Mutating a nanobody against a DUF1320 protein

The target is a DUF1320 domain-containing protein from Pedobacter sp.

Target sequence: MFITKDDYLPQIKQNNLESMIQANPAILTSAEAMALDTLKSYLFDRYDTAKIFAATGTERNMHLVQCGVNLVLHLIYQRLPNHRIAPHVEAAYNETINFLERVADGKNGLDLPRRTNPKTGESQQTFRWGSEKKRSLI

Starting nanobody, numbered sequentially rather than by an antibody scheme: QVQLVESGGGLVQPGGSLRLSCAASGFTFSSYFMNWYRQVPGQGLEWVTSISIFGSTYYADSVKGRFTVSRDNPKSTVSLQMNSLKPEDTGVYYCMALNARNLKNEHWGQGTQVTVSS

Backbone model:
Amino acid sequence: MFITKDDYLPQIKQNNLESMIQANPAILTSAEAMALDTLKSYLFDRYDTAKIFAATGTERNMHLVQCGVNLVLHLIYQRLPNHRIAPHVEAAYNETINFLERVADGKNGLDLPRRTNPKTGESQQTFRWGSEKKRSLI
Amino acid sequence: QVQLVESGGGLVQPGGSLRLSCAASGFTFSSYFMNWYRQVPGQGLEWVTSISIFGSTYYADSVKGRFTVSRDNPKSTVSLQMNSLKPEDTGVYYCMALNARNLKNEHWGQGTQVTVSS
């Protein structure tokens, strides 16, 4: 699993997390799947997302783990019956989205496995980075 | 104007099947996670299944193996095939679209009733 339960401790006590998923344990599963697919969608054009998200333990990129945690916590708070999103959770979410948009636009590079062109072995760059403004993923 | 319209609900006997459909308009369908939720009488809203923009599917444990979600991006529809229905599957089923880029913007349908009863 790319994100583990211990990864949430910097943002929320484990008891608070368990309370947030009490009535429907699948809320966490769904939120993690959505967060990971969102991360993949920002990285897909430039990075080998299969390799990146297959990593476990200390092999994981911890900035991406934190991004995933931030997205999951925001999603979970949105889904609770009396959801009030704490200001620090909202701020972490906004910073995460801003960061991911800069990565997708090529304004920030990450030290992560790049997509390669099977023909040449070079890092793959889509034509969207050439002379045209970049499009939103899919 | 954004719209999600569920259809296909109805009354069915235990062990039967239903196929729900959700027709979407007013947004870029292929850029949204599509979700099914259900509201059980006297209880809260329960997540049932999701399908990503990449086609990956996710199911609550209570429906895994019995329900199948699919999407047709050209037609802007998501479908839920429900097999081996049980009385506990009774509820109002809602289609929900979640923006895959920000995980924040969401659109909800008005729901369709599914009743599993002899």

All structures and binding effects described here are predicted by computer, and none is measured in a laboratory.

What happens to the starting design with F54H+K104F? The binder's Phe54, in CDR2, only grazes target Asp37, while its Lys104, in CDR3, rests against target His74 and Tyr93. Predicted binding is greatly reduced. The variant cannot be placed reliably on the target, so neither mutation can be singled out. The starting design remains the template, the best design so far, on which each variant is built.

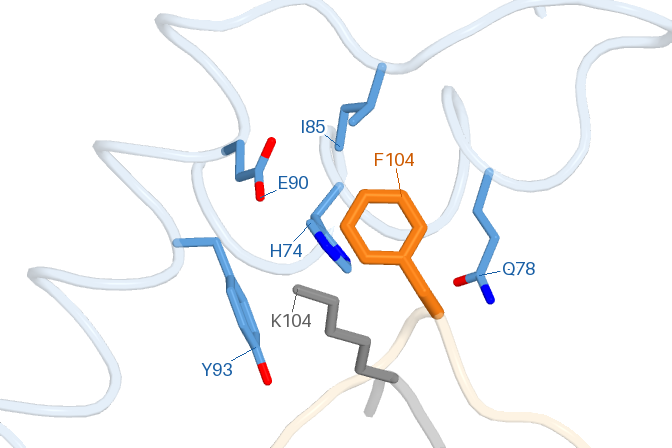
K104F near target His74, Glu90 and Tyr93, with the old side chain in gray, the new one in orange and target residues in blue. Here and below, any dashes link polar atoms that lie close in one sampled model; the text follows the consensus of the predictions, so the two can differ.

What if that lysine, lying against target His74 and Tyr93, is changed alone by K104L? Predicted binding is essentially unchanged, and the template keeps its lysine. The leucine touches target His74 and Gln78, and the binder shifts, gaining contacts through CDR2 and the framework while losing some through CDR3. A positive charge seems dispensable here.

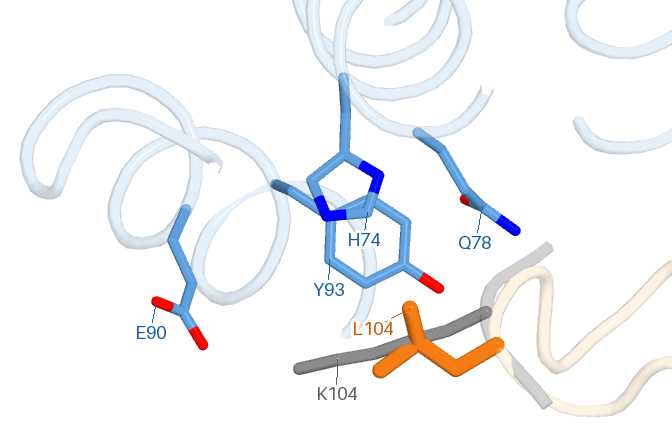
K104L beside target His74, Gln78 and Tyr93.

The binder's Arg101, in CDR3, lies against target Tyr42 and hydrogen bonds to it through its own backbone. How does R101W fare? Predicted affinity is lower, so the mutation is dropped. Tryptophan preserves both interactions and also reaches target Arg135, so the contacts do not explain the loss.

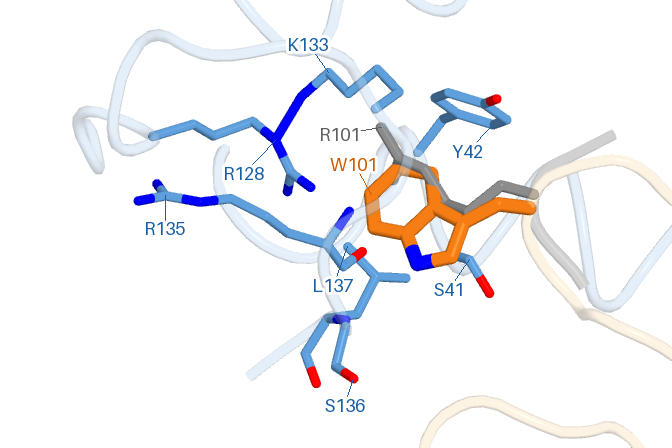
R101W with target Ser41, Tyr42 and Arg135.

In CDR2, the binder's Ser52 forms a hydrogen bond with target Asp37. What does S52Y do? It reduces predicted binding and is set aside. The tyrosine spreads over target Ala33, Met34 and Asp37 without making that bond. A large ring may suit this spot against the helix less well than a small polar group does.

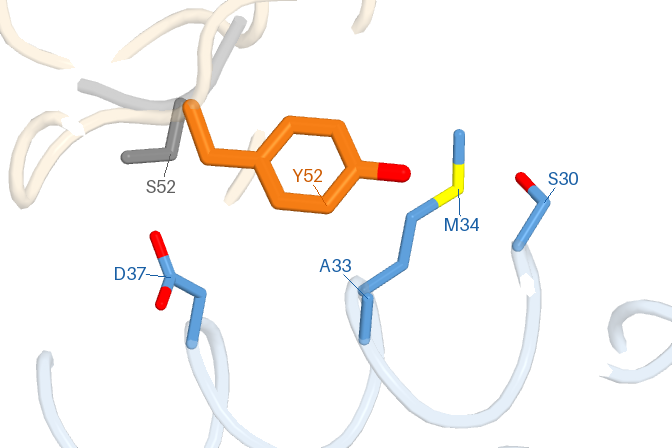
S52Y next to target Ala33, Met34 and Asp37.

What follows from R101N+E106Y, which replaces both the binder's arginine on target Tyr42 and the CDR3 glutamate that forms a salt bridge with target Arg79? Predicted affinity is far lower, and the template stands. No dependable model of the complex emerges, and either mutation, or the two together, could be responsible.

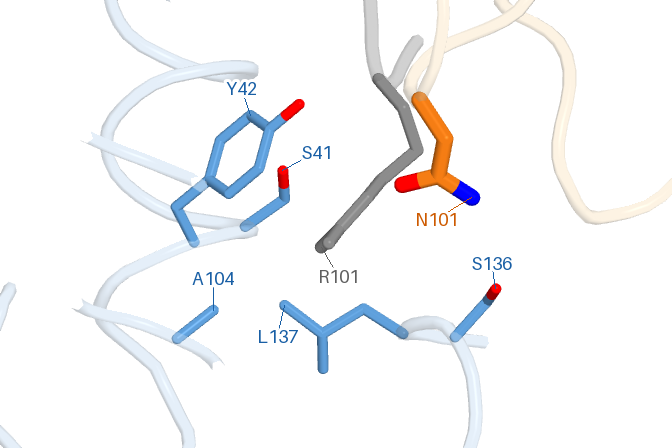
R101N laid onto the template's pose, near target Ser41 and Tyr42.

The binder's Asn35, in CDR1, brushes target Met34, and the backbone of its Asn102, in CDR3, hydrogen bonds to target Tyr93. How does N35K+N102S compare? Predicted binding is sharply reduced, and neither mutation is kept. With the binding geometry uncertain, any reason is a guess, though a charged lysine could be costly beside the nonpolar methionine.

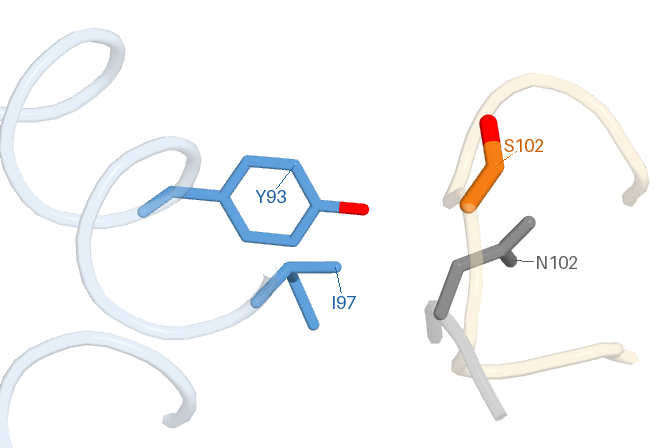
N102S laid onto the template's pose, near target Tyr93 and Ile97.

At the base of CDR3, the binder's Met96 makes only glancing contact with target Arg79. What would you expect of M96E? Predicted affinity stays about the same, and methionine is retained. The glutamate does form a salt bridge with that arginine, but the attraction may only repay the cost of drawing two charges away from water.

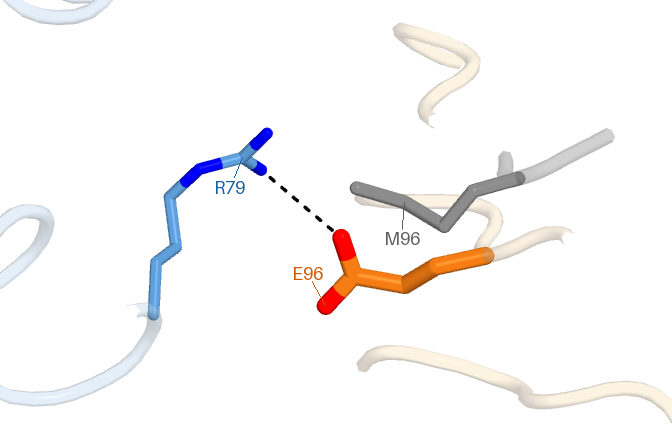
M96E and target Arg79.

What about R101Y+N102W, at the neighboring binder positions whose backbones bond to target Tyr42 and Tyr93? The variant has lower predicted affinity and is discarded. Both backbone bonds survive, the new tyrosine adds contacts with target Glu101 and Lys134, and the tryptophan meets target Ile97 and Leu137. Nothing in these contacts accounts for the decline.

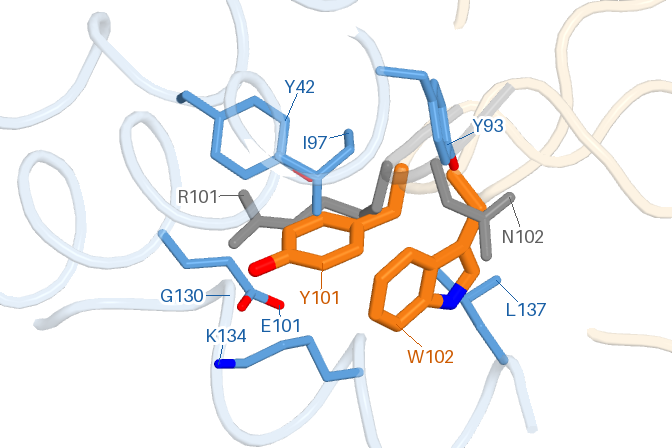
R101Y+N102W among target Tyr42, Tyr93, Ile97, Glu101, Lys134 and Leu137.

In CDR3, the binder's Leu98 sits on target Met34, and its Lys104 on target His74 and Tyr93. Where does L98F+K104I lead? Predicted binding is reduced, leaving the template as it is. The phenylalanine spans target Met34 and Leu75, while the isoleucine touches target Tyr93 and makes a backbone hydrogen bond to Gln78. The binder shifts and its Asn102 loses its backbone bond, but that also happens without penalty in K104L, so the cause is unclear.

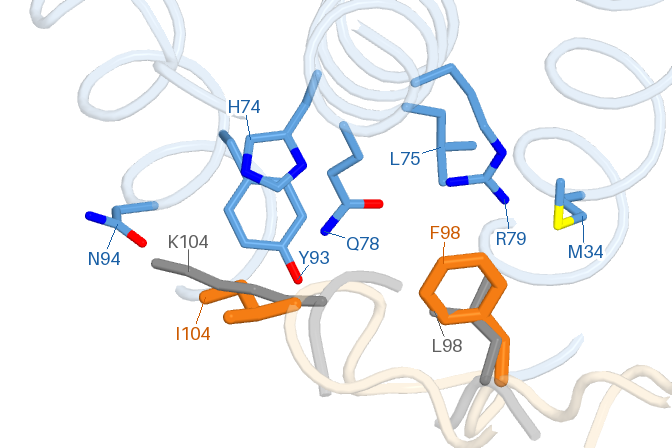
L98F+K104I with target Met34, Leu75, Gln78 and Tyr93.

What does E106Y do alone, replacing the binder's salt bridge partner for target Arg79? Predicted binding is about the same, and the mutation is not adopted. In a shifted pose, the tyrosine leans on target Gln78 and hydrogen bonds to His83, perhaps making up for the lost charge pair. The steep drop with R101N+E106Y therefore probably comes from R101N or from the combination.

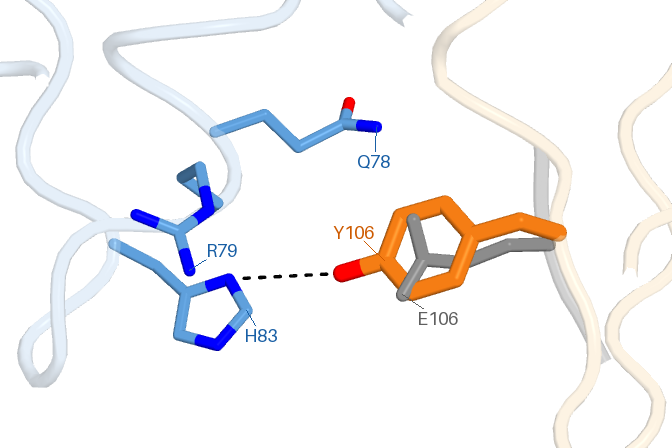
E106Y beside target Gln78, Arg79 and His83.

How does R101F behave in place of the binder's arginine against target Tyr42? Predicted affinity is lower, and arginine stays. The phenylalanine keeps the backbone bond but rests on target Ser41 instead. Every variant with an aromatic residue here has lost ground, which suggests that arginine's charge or flexibility matters.

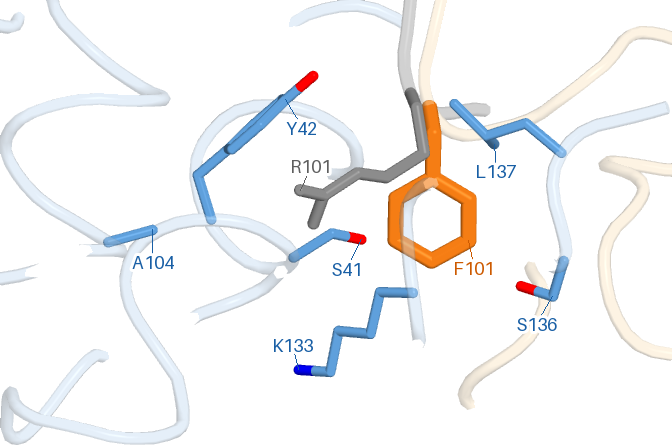
R101F near target Ser41 and Tyr42.

Does M96Y make a difference, given the light touch of the binder's methionine on target Arg79? It leaves predicted binding practically unchanged and is not carried forward. The tyrosine merely skims target Gln78. Since methionine, glutamate and tyrosine perform alike, this position probably contributes little.

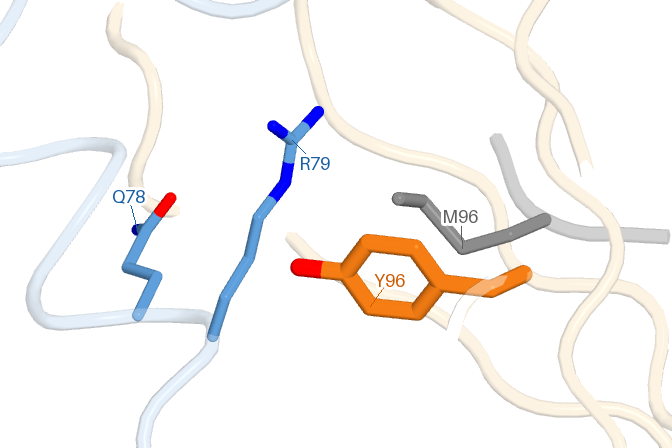
M96Y with target Gln78 and Arg79.

And K104G, which removes the binder side chain lying against target His74 and Tyr93? Predicted binding is reduced, so the template holds. Glycine makes only faint contact with target Gln78, the pose moves, and the binder's Ser52 and Asn102 lose their hydrogen bonds to the target. As leucine is tolerated here, the position may need some hydrocarbon bulk, or glycine may leave the loop too flexible.

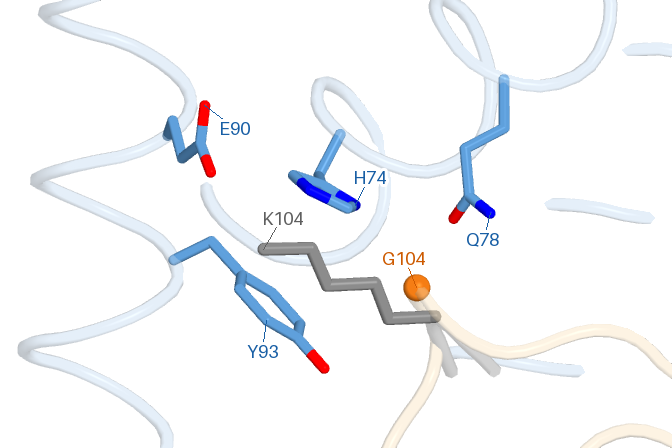
K104G near target His74, Gln78 and Tyr93.

What does N102W do by itself, where the binder's backbone bonds to target Tyr93? Predicted affinity hardly moves, and asparagine is kept. The backbone bond persists and the ring reaches target Ile97, while a shift takes the binder's Lys104 off target His74. Gain and loss may cancel, and R101Y now looks the likelier liability in R101Y+N102W.

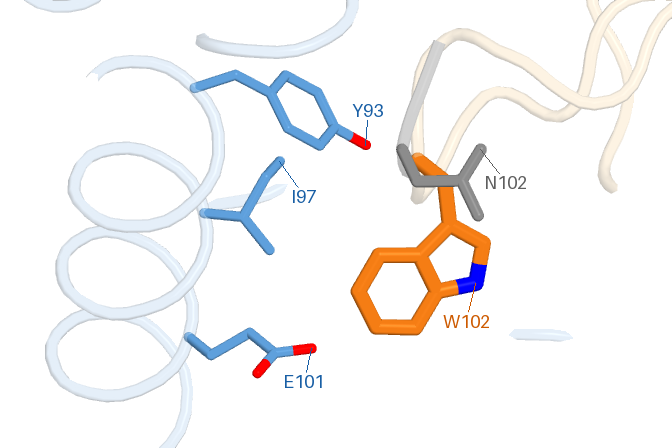
N102W next to target Tyr93 and Ile97.

The binder's Leu103, in CDR3, nestles among target Met34, Ala35, Thr38, Leu71 and Leu75. What comes of exchanging it for its isomer with L103I? Predicted binding is greatly improved, and this variant becomes the template. The isoleucine contacts target His74, Leu75 and Tyr93, and its backbone bonds to Gln78. The binder resettles: its Phe33 gains target Ala33, its Trp47 gains target Thr29, and its Ile53 backbone bonds to target Asp37, while its Ser52 and Asn102 give up their hydrogen bonds. The benefit plausibly comes from this new seating more than from isoleucine's own contacts.

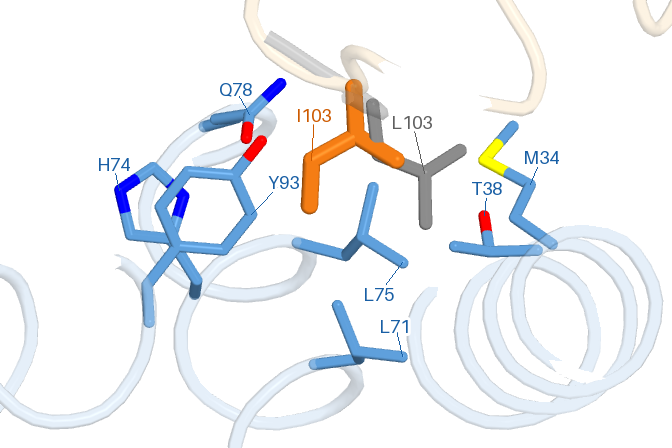
L103I among target Met34, His74, Leu75, Gln78 and Tyr93.

On this template, the binder's Asn35 still brushes target Met34, and its Ile103 lies against target His74, Leu75 and Tyr93. What is the effect of N35W+I103T? Predicted affinity is much lower, and both mutations are dropped. The tryptophan presses on target Met34 and Arg79, and the pose changes. Threonine hydrogen bonds to target Gln78 and Tyr93 but keeps close packing only with Leu75. Crowding at binder position 35, lost nonpolar surface at 103, or both could be to blame.

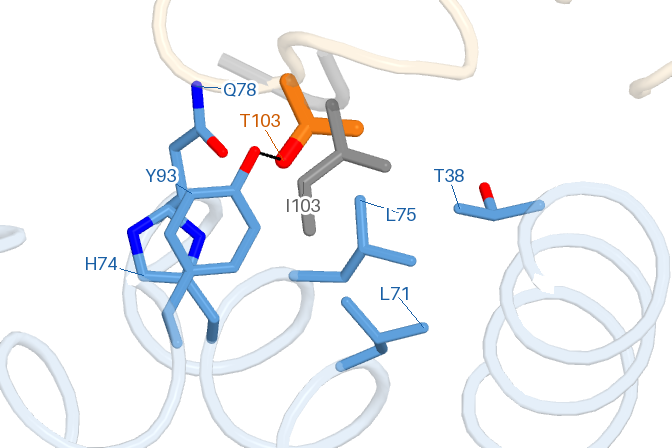
I103T with target His74, Leu75, Gln78 and Tyr93.

The binder's Phe33, in CDR1, covers target Ala33, Met34 and Asp37. What happens with F33M+I103L, which also turns the isoleucine against target His74, Leu75 and Tyr93 back into leucine? Predicted affinity is higher, and the variant becomes the template. Methionine covers the same three residues, perhaps fitting the helix more easily than a rigid ring. The restored leucine now touches target Leu71, Leu75 and Tyr93, with backbone bonds to Gln78 and Tyr93, so the new seating apparently does not require isoleucine. This step alone cannot divide the credit between the two mutations.

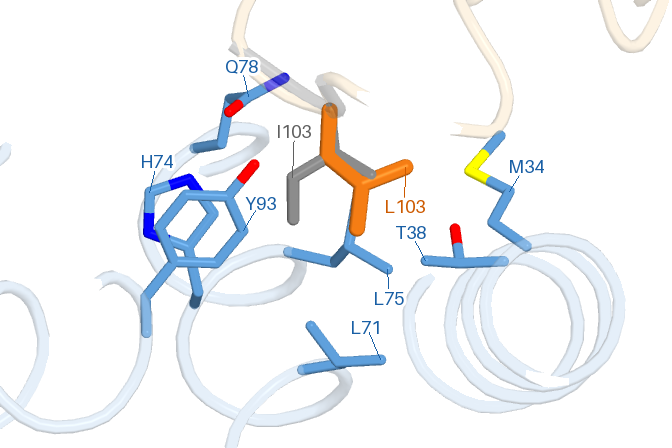
I103L among target Leu71, Leu75, Gln78 and Tyr93.

That variant is the best design overall: QVQLVESGGGLVQPGGSLRLSCAASGFTFSSYMMNWYRQVPGQGLEWVTSISIFGSTYYADSVKGRFTVSRDNPKSTVSLQMNSLKPEDTGVYYCMALNARNLKNEHWGQGTQVTVSS

Because binder position 103 has returned to leucine, it differs from the start only by F33M, and its predicted affinity is far higher, with a confidently modelled interface. That comparison does isolate the methionine.

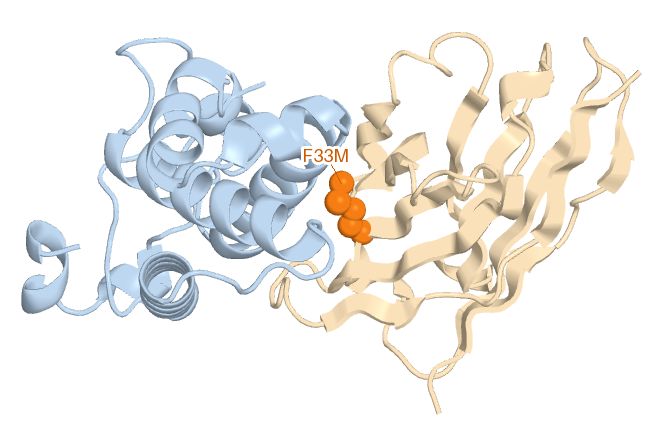
The whole final complex, with the target in pale blue, the binder in pale orange and the F33M side chain as orange spheres.

What, then, does this target want from a binder? The predictions favor well-fitted aliphatic side chains on its helices: methionine at binder position 33, over target Ala33, Met34 and Asp37, and leucine or isoleucine at binder position 103, against target Leu75 and Tyr93. Isoleucine does much better than leucine when the binder has Phe33, while the best design pairs leucine with Met33.

Around these, the binder's Trp47, Phe54, Tyr58 and Leu98 supply further packing, and backbone hydrogen bonds from its Ile53, Ala100, Arg101 and Leu103 reach target Asp37, Thr38, Tyr42, Gln78 and Tyr93. The predictions also favor keeping the binder's small Ser52, its Arg101, and a side chain such as lysine or leucine at 104. Its Lys104 and Glu106 form salt bridges with target Glu90 and Arg79 in the final model, though neither charge appears essential in the starting design.

The mutations to avoid are aromatics at binder position 101, tyrosine at 52 and glycine at 104. Large residues at 35 are suspect too, although they are tried only alongside other mutations. An extra salt bridge or a bigger ring does not by itself raise predicted affinity here, and the gains come with modest changes in the shape of nonpolar side chains already at the interface.